The target is the bacterial [ribosomal protein bS18]-alanine N-acetyltransferase: MSENSKGSELNIVRFDPSQIDEIMKIEVEAFTLPWSRQSYEEVVALDTVEMWVAKSGDEVVAYMLIQRIYDEMELHTFAVKSSWRRKGIGRRMLNKMLDLARGYDVERIYLLVRHYNVSAKNLYESLGFKIIGVRKNYYQDDGADALVMCMNVV

The starting design is a helical minibinder of 93 residues: EKLTIKEVIEEFEEKMKELFKENGFNDEKLRESVKRYLKNLFKENLGKDPELLSFMIEYMIRILKKLAKEGLISKKDVDEVEEIFQELKEEIN

Modelled complex:
């Protein structure tokens, strides 16, 4: 194994609490309604919740928060650091989520996305997500509808 | 004193099992009881972080779907509570 060949590789690993400051920097940049640090700390302590990070070297460049209840999984938050977007990192993170779902024998994955976020919607559809519903006026900041998307895990 | 997220979800699950155990009652009275319970729960525990409220609503929906798969509540009960969540979210704003 060559360490030089790993210099451009992305590693997707479980969140470590020592990374919370890096997560919060991405969070406030990525979202108009960011979670607080305290909310993240409380949520990640739940038995049903996992947080995963993508690292390039020692730098955290993306994260996702997933939750499993019985035979279902939900993707609650998902962000790629702005300077790292459009490099396929988002798809690689979502493929990791699919691998986890298969390993856990999850039957379905759900997520919500703003109705106008065409880029994210297209990415999710390319992985097999379909729109199954709408939550009207869901997002507090701009009143946007949320599309409820679901995929069956096979 | 404010409950943790885990305590809120545990209380919610037990309350839904309790309220829907008596499915022979008037549906409107049950709906009013569920809405009043959820309104108080949100007011006392979840009021400051909008994305945490959204996280909690989706978590509660997953719990309801689990209860439905366990045969403890019906799909119609899940749909009814989802409507109540929407109403309460609109009222909080």
């Amino acid at each position: 194994m060559s360490e030089n060949s790993k210099g451009s590789e992305l590693n997707i690993v479980r969140f470590d609490p020592s990374q919370i400051d890096e997560i919060m920097k991405i969070e406030v940049e990525a979202f108009t309604l960011p979670w607080s640090r305290q909310s993240y700390e409380e949520v990640v302590a739940l038995d049903t919740v996992e947080m995963w990070v993508a690292k390039s070297g020692d730098e955290v460049v993306a994260y996702m928060l997933i939750q499993r209840i019985y035979d279902e999984m939900e993707l609650h938050t998902f962000a790629v650091k702005s300077s790292w977007r459009r490099k396929g990192i988002g798809r690689r993170m979502l493929n990791k989520m699919l691998d986890l779902a298969r390993g856990y024998d999850v039957e379905r994955i759900y997520l919500l996305v703003r109705h106008y976020n065409v880029s994210a919607k297209n990415l999710y559809e390319s992985l097999g997500f379909k729109i199954i519903g709408v939550r009207k006026n869901y997002y507090q900041d701009d009143g946007a509808d949320a599309l409820v998307m679901c995929m069956n895990v096979v | 004193e404010k409950l943790t997220i885990k305590e809120v979800i545990e209380e919610f699950e037990e309350k839904m099992k309790e309220l829907f155990k008596e499915n022979g009652f008037n549906d409107e009275k049950l709906r009013e009881s569920v809405k009043r319970y959820l309104k108080n729960l949100f007011k006392e525990n979840l009021g400051k972080d909008p994305e945490l409220l959204s996280f909690m609503i989706e978590y509660m929906i997953r719990i309801l779907k689990k209860l439905a798969k366990e045969g403890l509540i019906s799909k119609k009960d899940v749909d009814e509570v989802e409507e109540i969540f929407q109403e309460l979210k609109e009222e909080i704003n």

The site on the target includes a largely hydrophobic patch around Trp35, Val43 and Leu46, and a strand surface where Ile69 and Tyr110 lie among charged residues such as Glu72, Glu74 and Arg135. The binder lays helix 3 across both, with helix 1, a loop and helix 4 adding contacts. All structures and all changes in binding described here are computed, and none has been checked by experiment.

The first mutant changes binder Lys6 to Asp, Glu58 to Arg, Ile61 to Asp and Glu82 to Tyr. Lys6 grazes target Leu46 and Asp47, while Ile61 grazes target Arg135, with which both glutamates form salt bridges. Predicted affinity falls sharply, and no reliable pose emerges. Removing the salt bridges and placing a positive charge near Arg135 is a plausible cause, though the substitutions cannot be judged separately.

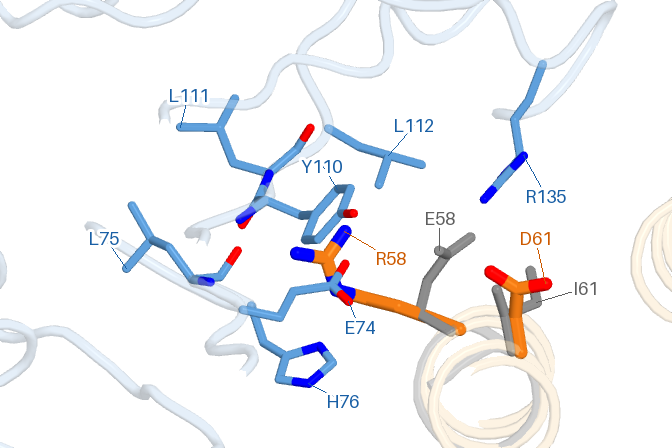
Glu58 to Arg and Ile61 to Asp, overlaid on the earlier pose near target Glu74, Leu112 and Arg135, with old side chains gray, new ones orange and target residues blue. Each close-up shows one of several predicted models, with close polar atoms joined by dashes; the discussion ignores those that don't recur across predictions.

Again from the starting design, helix 3 takes Phe55 to Leu and Arg62 to Tyr. Phe55 rests against target Trp35, Val43, Leu46, Gln67 and His76, and Arg62 pairs with target Glu72 and Glu74. The mutant comes out behind in the prediction. The binder shifts, Leu55 misses Trp35 and Leu46, and Tyr62 lies against target Thr48, Ile69 and Tyr70 without salt bridges. Either loss could account for the result.

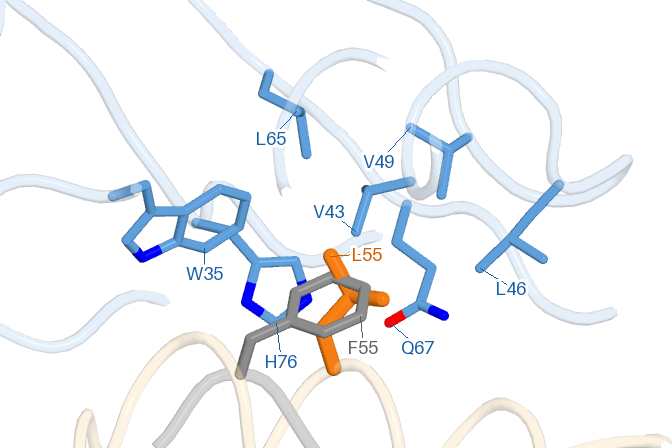
Phe55 to Leu among target Trp35, Val43, Leu46 and His76.

Next come Lys65 to Arg in helix 3 and Lys89 to Arg in helix 4. Lys65 only brushes target Glu72 and Tyr110, and Lys89 hydrogen-bonds to the backbone of target Tyr138. Predicted binding is improved, and both substitutions enter the running best. Arg65 forms a salt bridge with Glu72 and a hydrogen bond with Tyr110, despite lying near target Arg108. Arg89 keeps the backbone bond and also packs against Tyr138. Arginine's longer reach and broad, flat tip probably help at one or both positions.

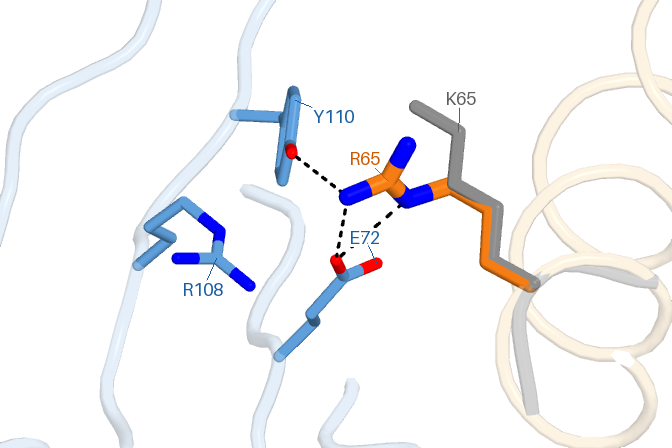
Lys65 to Arg beside target Glu72, Arg108 and Tyr110.

On this background, binder Phe55 to Ile is paired with Gln86 to Lys. Phe55 covers the hydrophobic patch, and Gln86 in helix 4 bonds to the backbone of target Lys136. The pair is predicted to be strongly deleterious. With no dependable pose, the reason is conjecture: branched isoleucine may be a poor substitute for a flat ring, and Lys86 may repel Lys136.

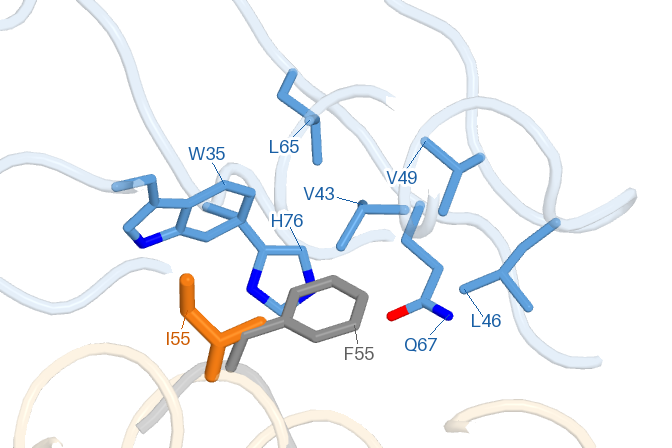
Phe55 to Ile, overlaid on the earlier pose among target Trp35, Val43, Leu46 and His76.

Another mutant changes Tyr59 to Phe and Arg62 to Val in helix 3. Tyr59 leans on target Gln67 and Ile69, while Arg62 bridges target Glu72 and Glu74. Predicted binding is greatly reduced. Phe59 now meets target Leu46, Val49 and Gln67, and Val62 reaches only Gln67 and Ile69. A short, uncharged valine cannot pair with the glutamates, which likely contributes.

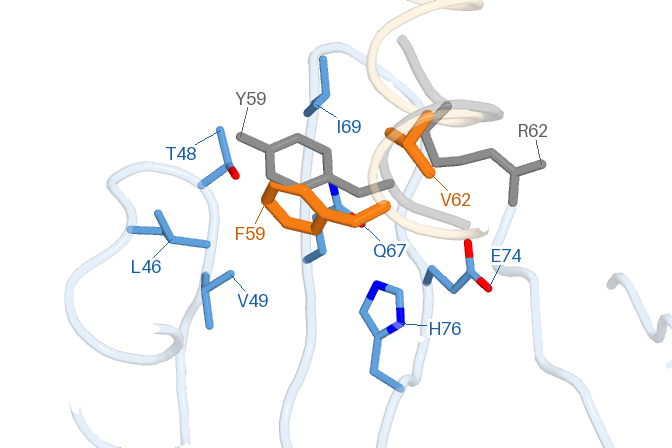
Tyr59 to Phe and Arg62 to Val near target Leu46, Gln67, Ile69 and Glu74.

Toward the binder's C terminus, Gln86 to Tyr accompanies Asn93 to Leu. Gln86 contacts target Lys136, and Asn93 skims target Asn137 and Gln140. The effect is predicted to be neutral, so the running best stands. Tyr86 trades the backbone hydrogen bond for packing against target Arg135 and Tyr138, perhaps an even exchange, while Leu93 hardly reaches Gln140.

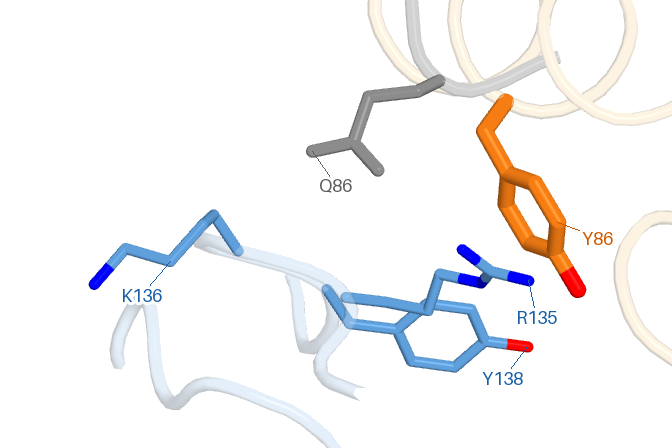
Gln86 to Tyr beside target Arg135, Lys136 and Tyr138.

Binder Phe55 to Ser and Arg89 to Tyr replace the ring on the hydrophobic patch and the arginine that holds target Tyr138. This mutant comes out far behind in the prediction and cannot be placed on the target with confidence. Small, polar serine would presumably leave the patch uncovered, although losing Arg89 may add to the cost.

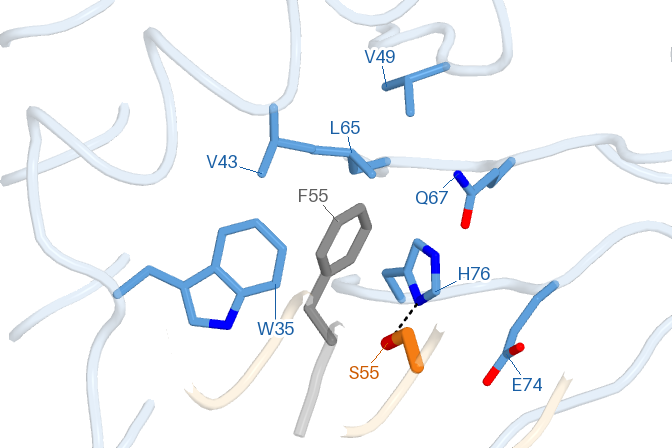
Phe55 to Ser among target Trp35, Val43, Val49 and His76.

Leu53 to Lys in helix 3 is tried with Glu90 to Ser in helix 4. The original residues lightly touch target Gln140 and Asn137, respectively. Predicted binding is essentially unchanged, and neither substitution is kept. Lys53 still just brushes Gln140, and Ser90 makes no lasting contact, suggesting that these rim positions contribute little.

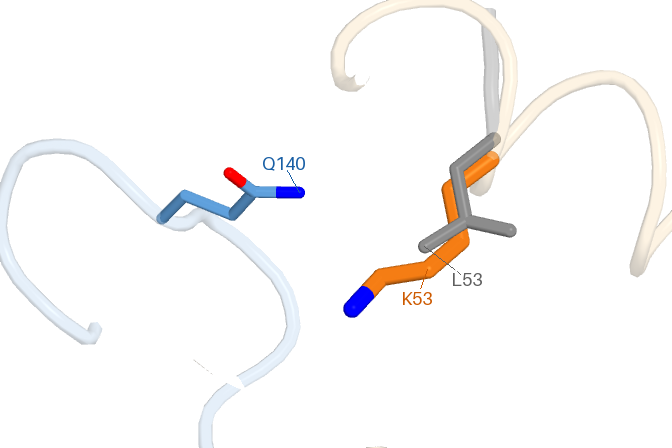
Leu53 to Lys near target Gln140.

A broader mutant combines binder Ile5 to Phe, Glu58 to Phe, Arg89 to Ala and Asn93 to Gln. On the target, Ile5 touches Glu42 and Leu46, Glu58 pairs with Arg135, Arg89 holds Tyr138, and Asn93 skims Gln140. The combination is predicted to be severely damaging. Phe5 packs against target Glu42 and Val43, Phe58 against Glu74, His76, Leu112 and Arg135, and Gln93 against Gln140, but Ala89 loses contact. The new packing may not repay the lost polar bonds or the cost of covering charged groups with a nonpolar ring.

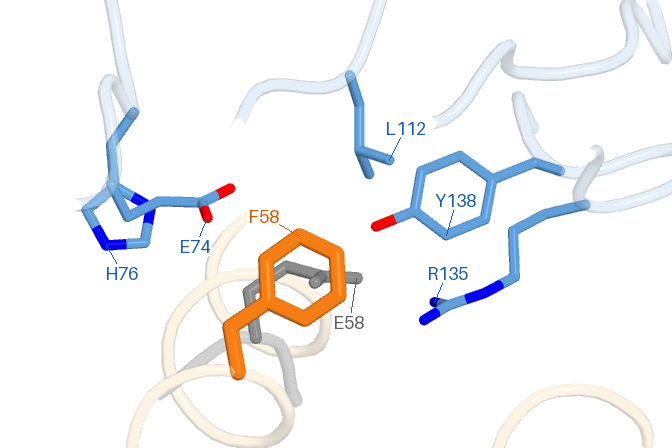
Glu58 to Phe among target Glu74, His76, Leu112 and Arg135.

In helix 3, Arg62 to Ile is joined by the reversion of Arg65 to Lys. Both arginines engage target Glu72 and Tyr110, and Arg62 also pairs with target Glu74. Predicted affinity falls. Ile62 retains only target Ile69, and Lys65 scarcely reaches Glu72 or Tyr110. The likely explanation is that this acidic stretch of the target has lost positive partners.

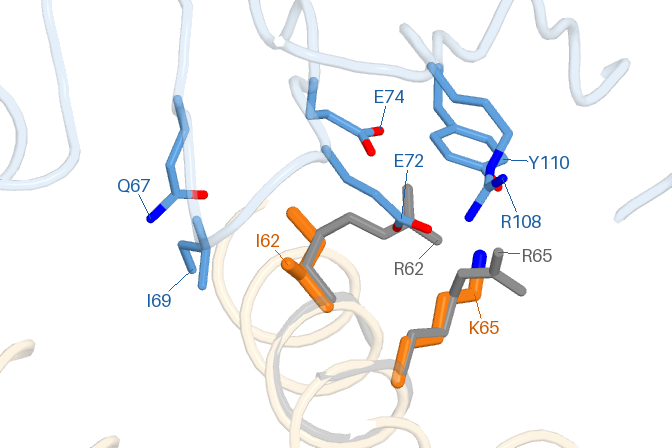
Arg62 to Ile and Arg65 to Lys near target Ile69, Glu72, Glu74 and Tyr110.

Ile5 to Met in helix 1 and Phe55 to Ala in helix 3 alter residues that share a contact with target Leu46. Predicted binding is much reduced, with no trustworthy pose to inspect. Alanine's methyl group cannot span the surface that the ring covers, which fits the other replacements of Phe55, though Met5 may share the blame.

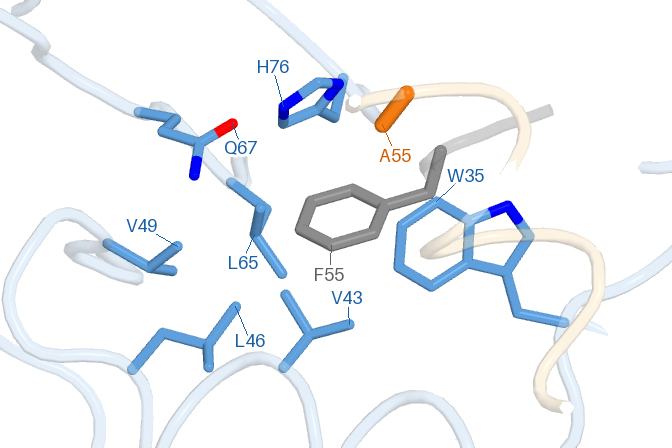
Phe55 to Ala among target Trp35, Val43, Leu46 and Val49.

Binder Asp49 to Ser is then combined with Phe55 to Leu. Asp49, in the loop before helix 3, hydrogen-bonds to target Ser36 and Ser39 and, like Phe55, touches target Trp35. Predicted affinity drops steeply. In a shifted pose, Ser49 bonds to target Ser39 and Glu42, while Leu55 keeps part of the patch but misses target Val49 and Gln67. Both leucine mutants shift, hinting that the ring helps set the binder's position.

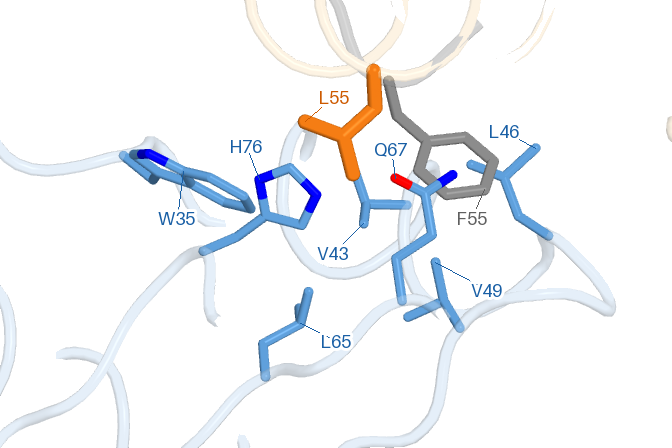
Phe55 to Leu, with the old binder overlaid on the new pose, near target Trp35, Val43, Val49 and Gln67.

Elsewhere in helix 3, Glu51 to Met comes with Ile63 to Phe. Glu51 lies against target Leu33 and Trp35, and Ile63 against target Ile69. The mutant is predicted to be deleterious. Met51 keeps the same neighbors, Phe63 meets target Tyr70 instead of Ile69, and binder Arg65 loses its salt bridge to target Glu72. The bulkier ring may disturb the fit of that part of the helix.

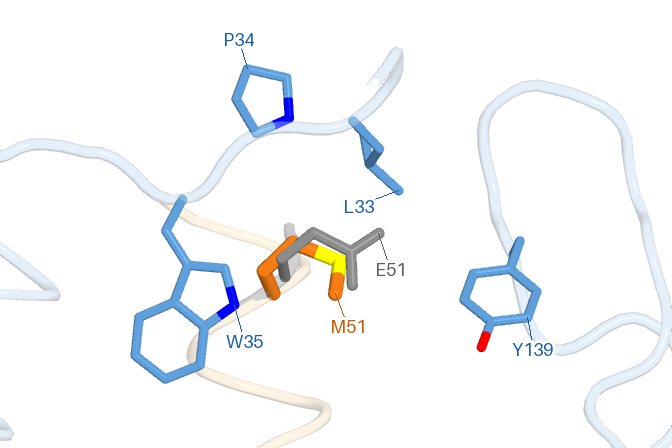
Glu51 to Met beside target Leu33, Pro34 and Trp35.

The next mutant carries binder Glu51 to Pro, Ser54 to Asp, Glu58 to Gln and Glu82 to Asp. Glu51 touches target Leu33 and Trp35, and Ser54 target Tyr138. Glu58 and Glu82 both pair with target Arg135, with Glu58 also close to target Glu74. The set is predicted to be beneficial and becomes the running best. Gln58 gives up its salt bridge but hydrogen-bonds to Glu74, while Asp82 maintains a bridge to Arg135. Pro51 rests on Trp35, and Asp54 only grazes Tyr138. Relief of repulsion with Glu74 is a reasonable explanation, and proline often suits a helix's first turn, but no single substitution can be credited.

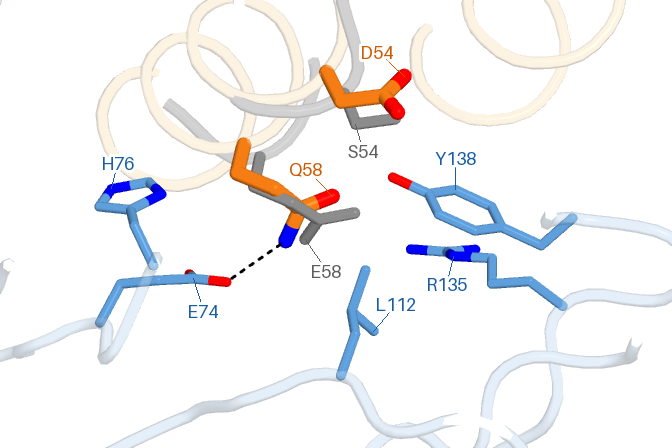
Glu58 to Gln and Ser54 to Asp near target Glu74, Arg135 and Tyr138.

From there, binder Tyr59 to Ser is paired with Phe85 to Leu. Tyr59 lies against target Gln67 and Ile69, whereas Phe85 in helix 4 has no persistent target contact. Predicted affinity rises, and both substitutions are kept. Ser59 hydrogen-bonds to Gln67, binder Gln58 gains packing against target Leu112, and binder Ile63 against Ile69. The smaller residue may let helix 3 settle more snugly. Leu85 stays off the interface, so contacts do not explain any part it plays.

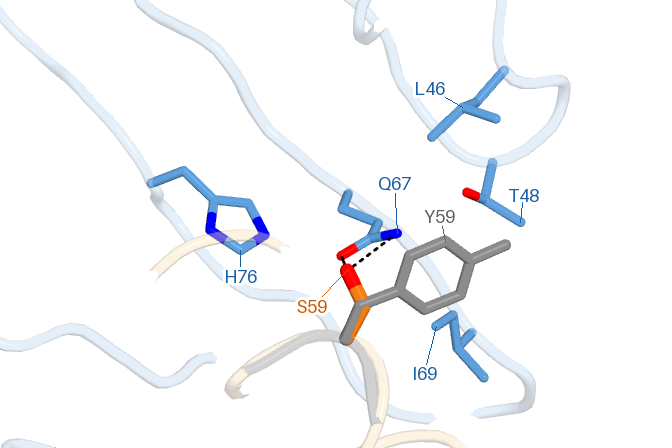
Tyr59 to Ser near target Leu46, Gln67 and Ile69.

This mutant is the best overall and comes out far ahead of the starting design in the prediction. It carries Pro51, Asp54, Gln58, Ser59, Arg65, Asp82, Leu85 and Arg89.

Its sequence is: EKLTIKEVIEEFEEKMKELFKENGFNDEKLRESVKRYLKNLFKENLGKDPPLLDFMIQSMIRILRKLAKEGLISKKDVDEVDEILQELREEIN

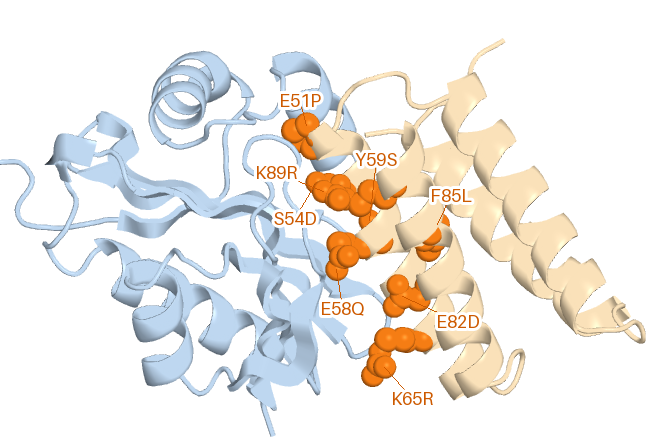
The final complex, with the target pale blue, the binder pale orange and side chains that differ from the start as orange spheres.

Against this target, the predictions favor an interface carried by helix 3, with phenylalanine at binder position 55 on the hydrophobic patch and arginines at 62 and 65 facing the acidic stretch at target Glu72 and Glu74. Between these anchors they favor neutral hydrogen-bonding side chains: glutamine at 58 for target Glu74 and serine at 59 for target Gln67. Around the edge, the favored designs keep binder Asp49 by target Ser36 and Ser39, an acid at 82 for target Arg135, and arginine at 89 for target Tyr138. Binder positions 53, 86, 90 and 93 appear more permissive.

The predictions disfavor mutants with a smaller, nonaromatic residue at 55, an uncharged one at 62, arginine or phenylalanine at 58, or a bulky ring at 63. Because substitutions always come in groups here, these preferences are inferences, and they are best supported at 55 and 62, where several different replacements point the same way.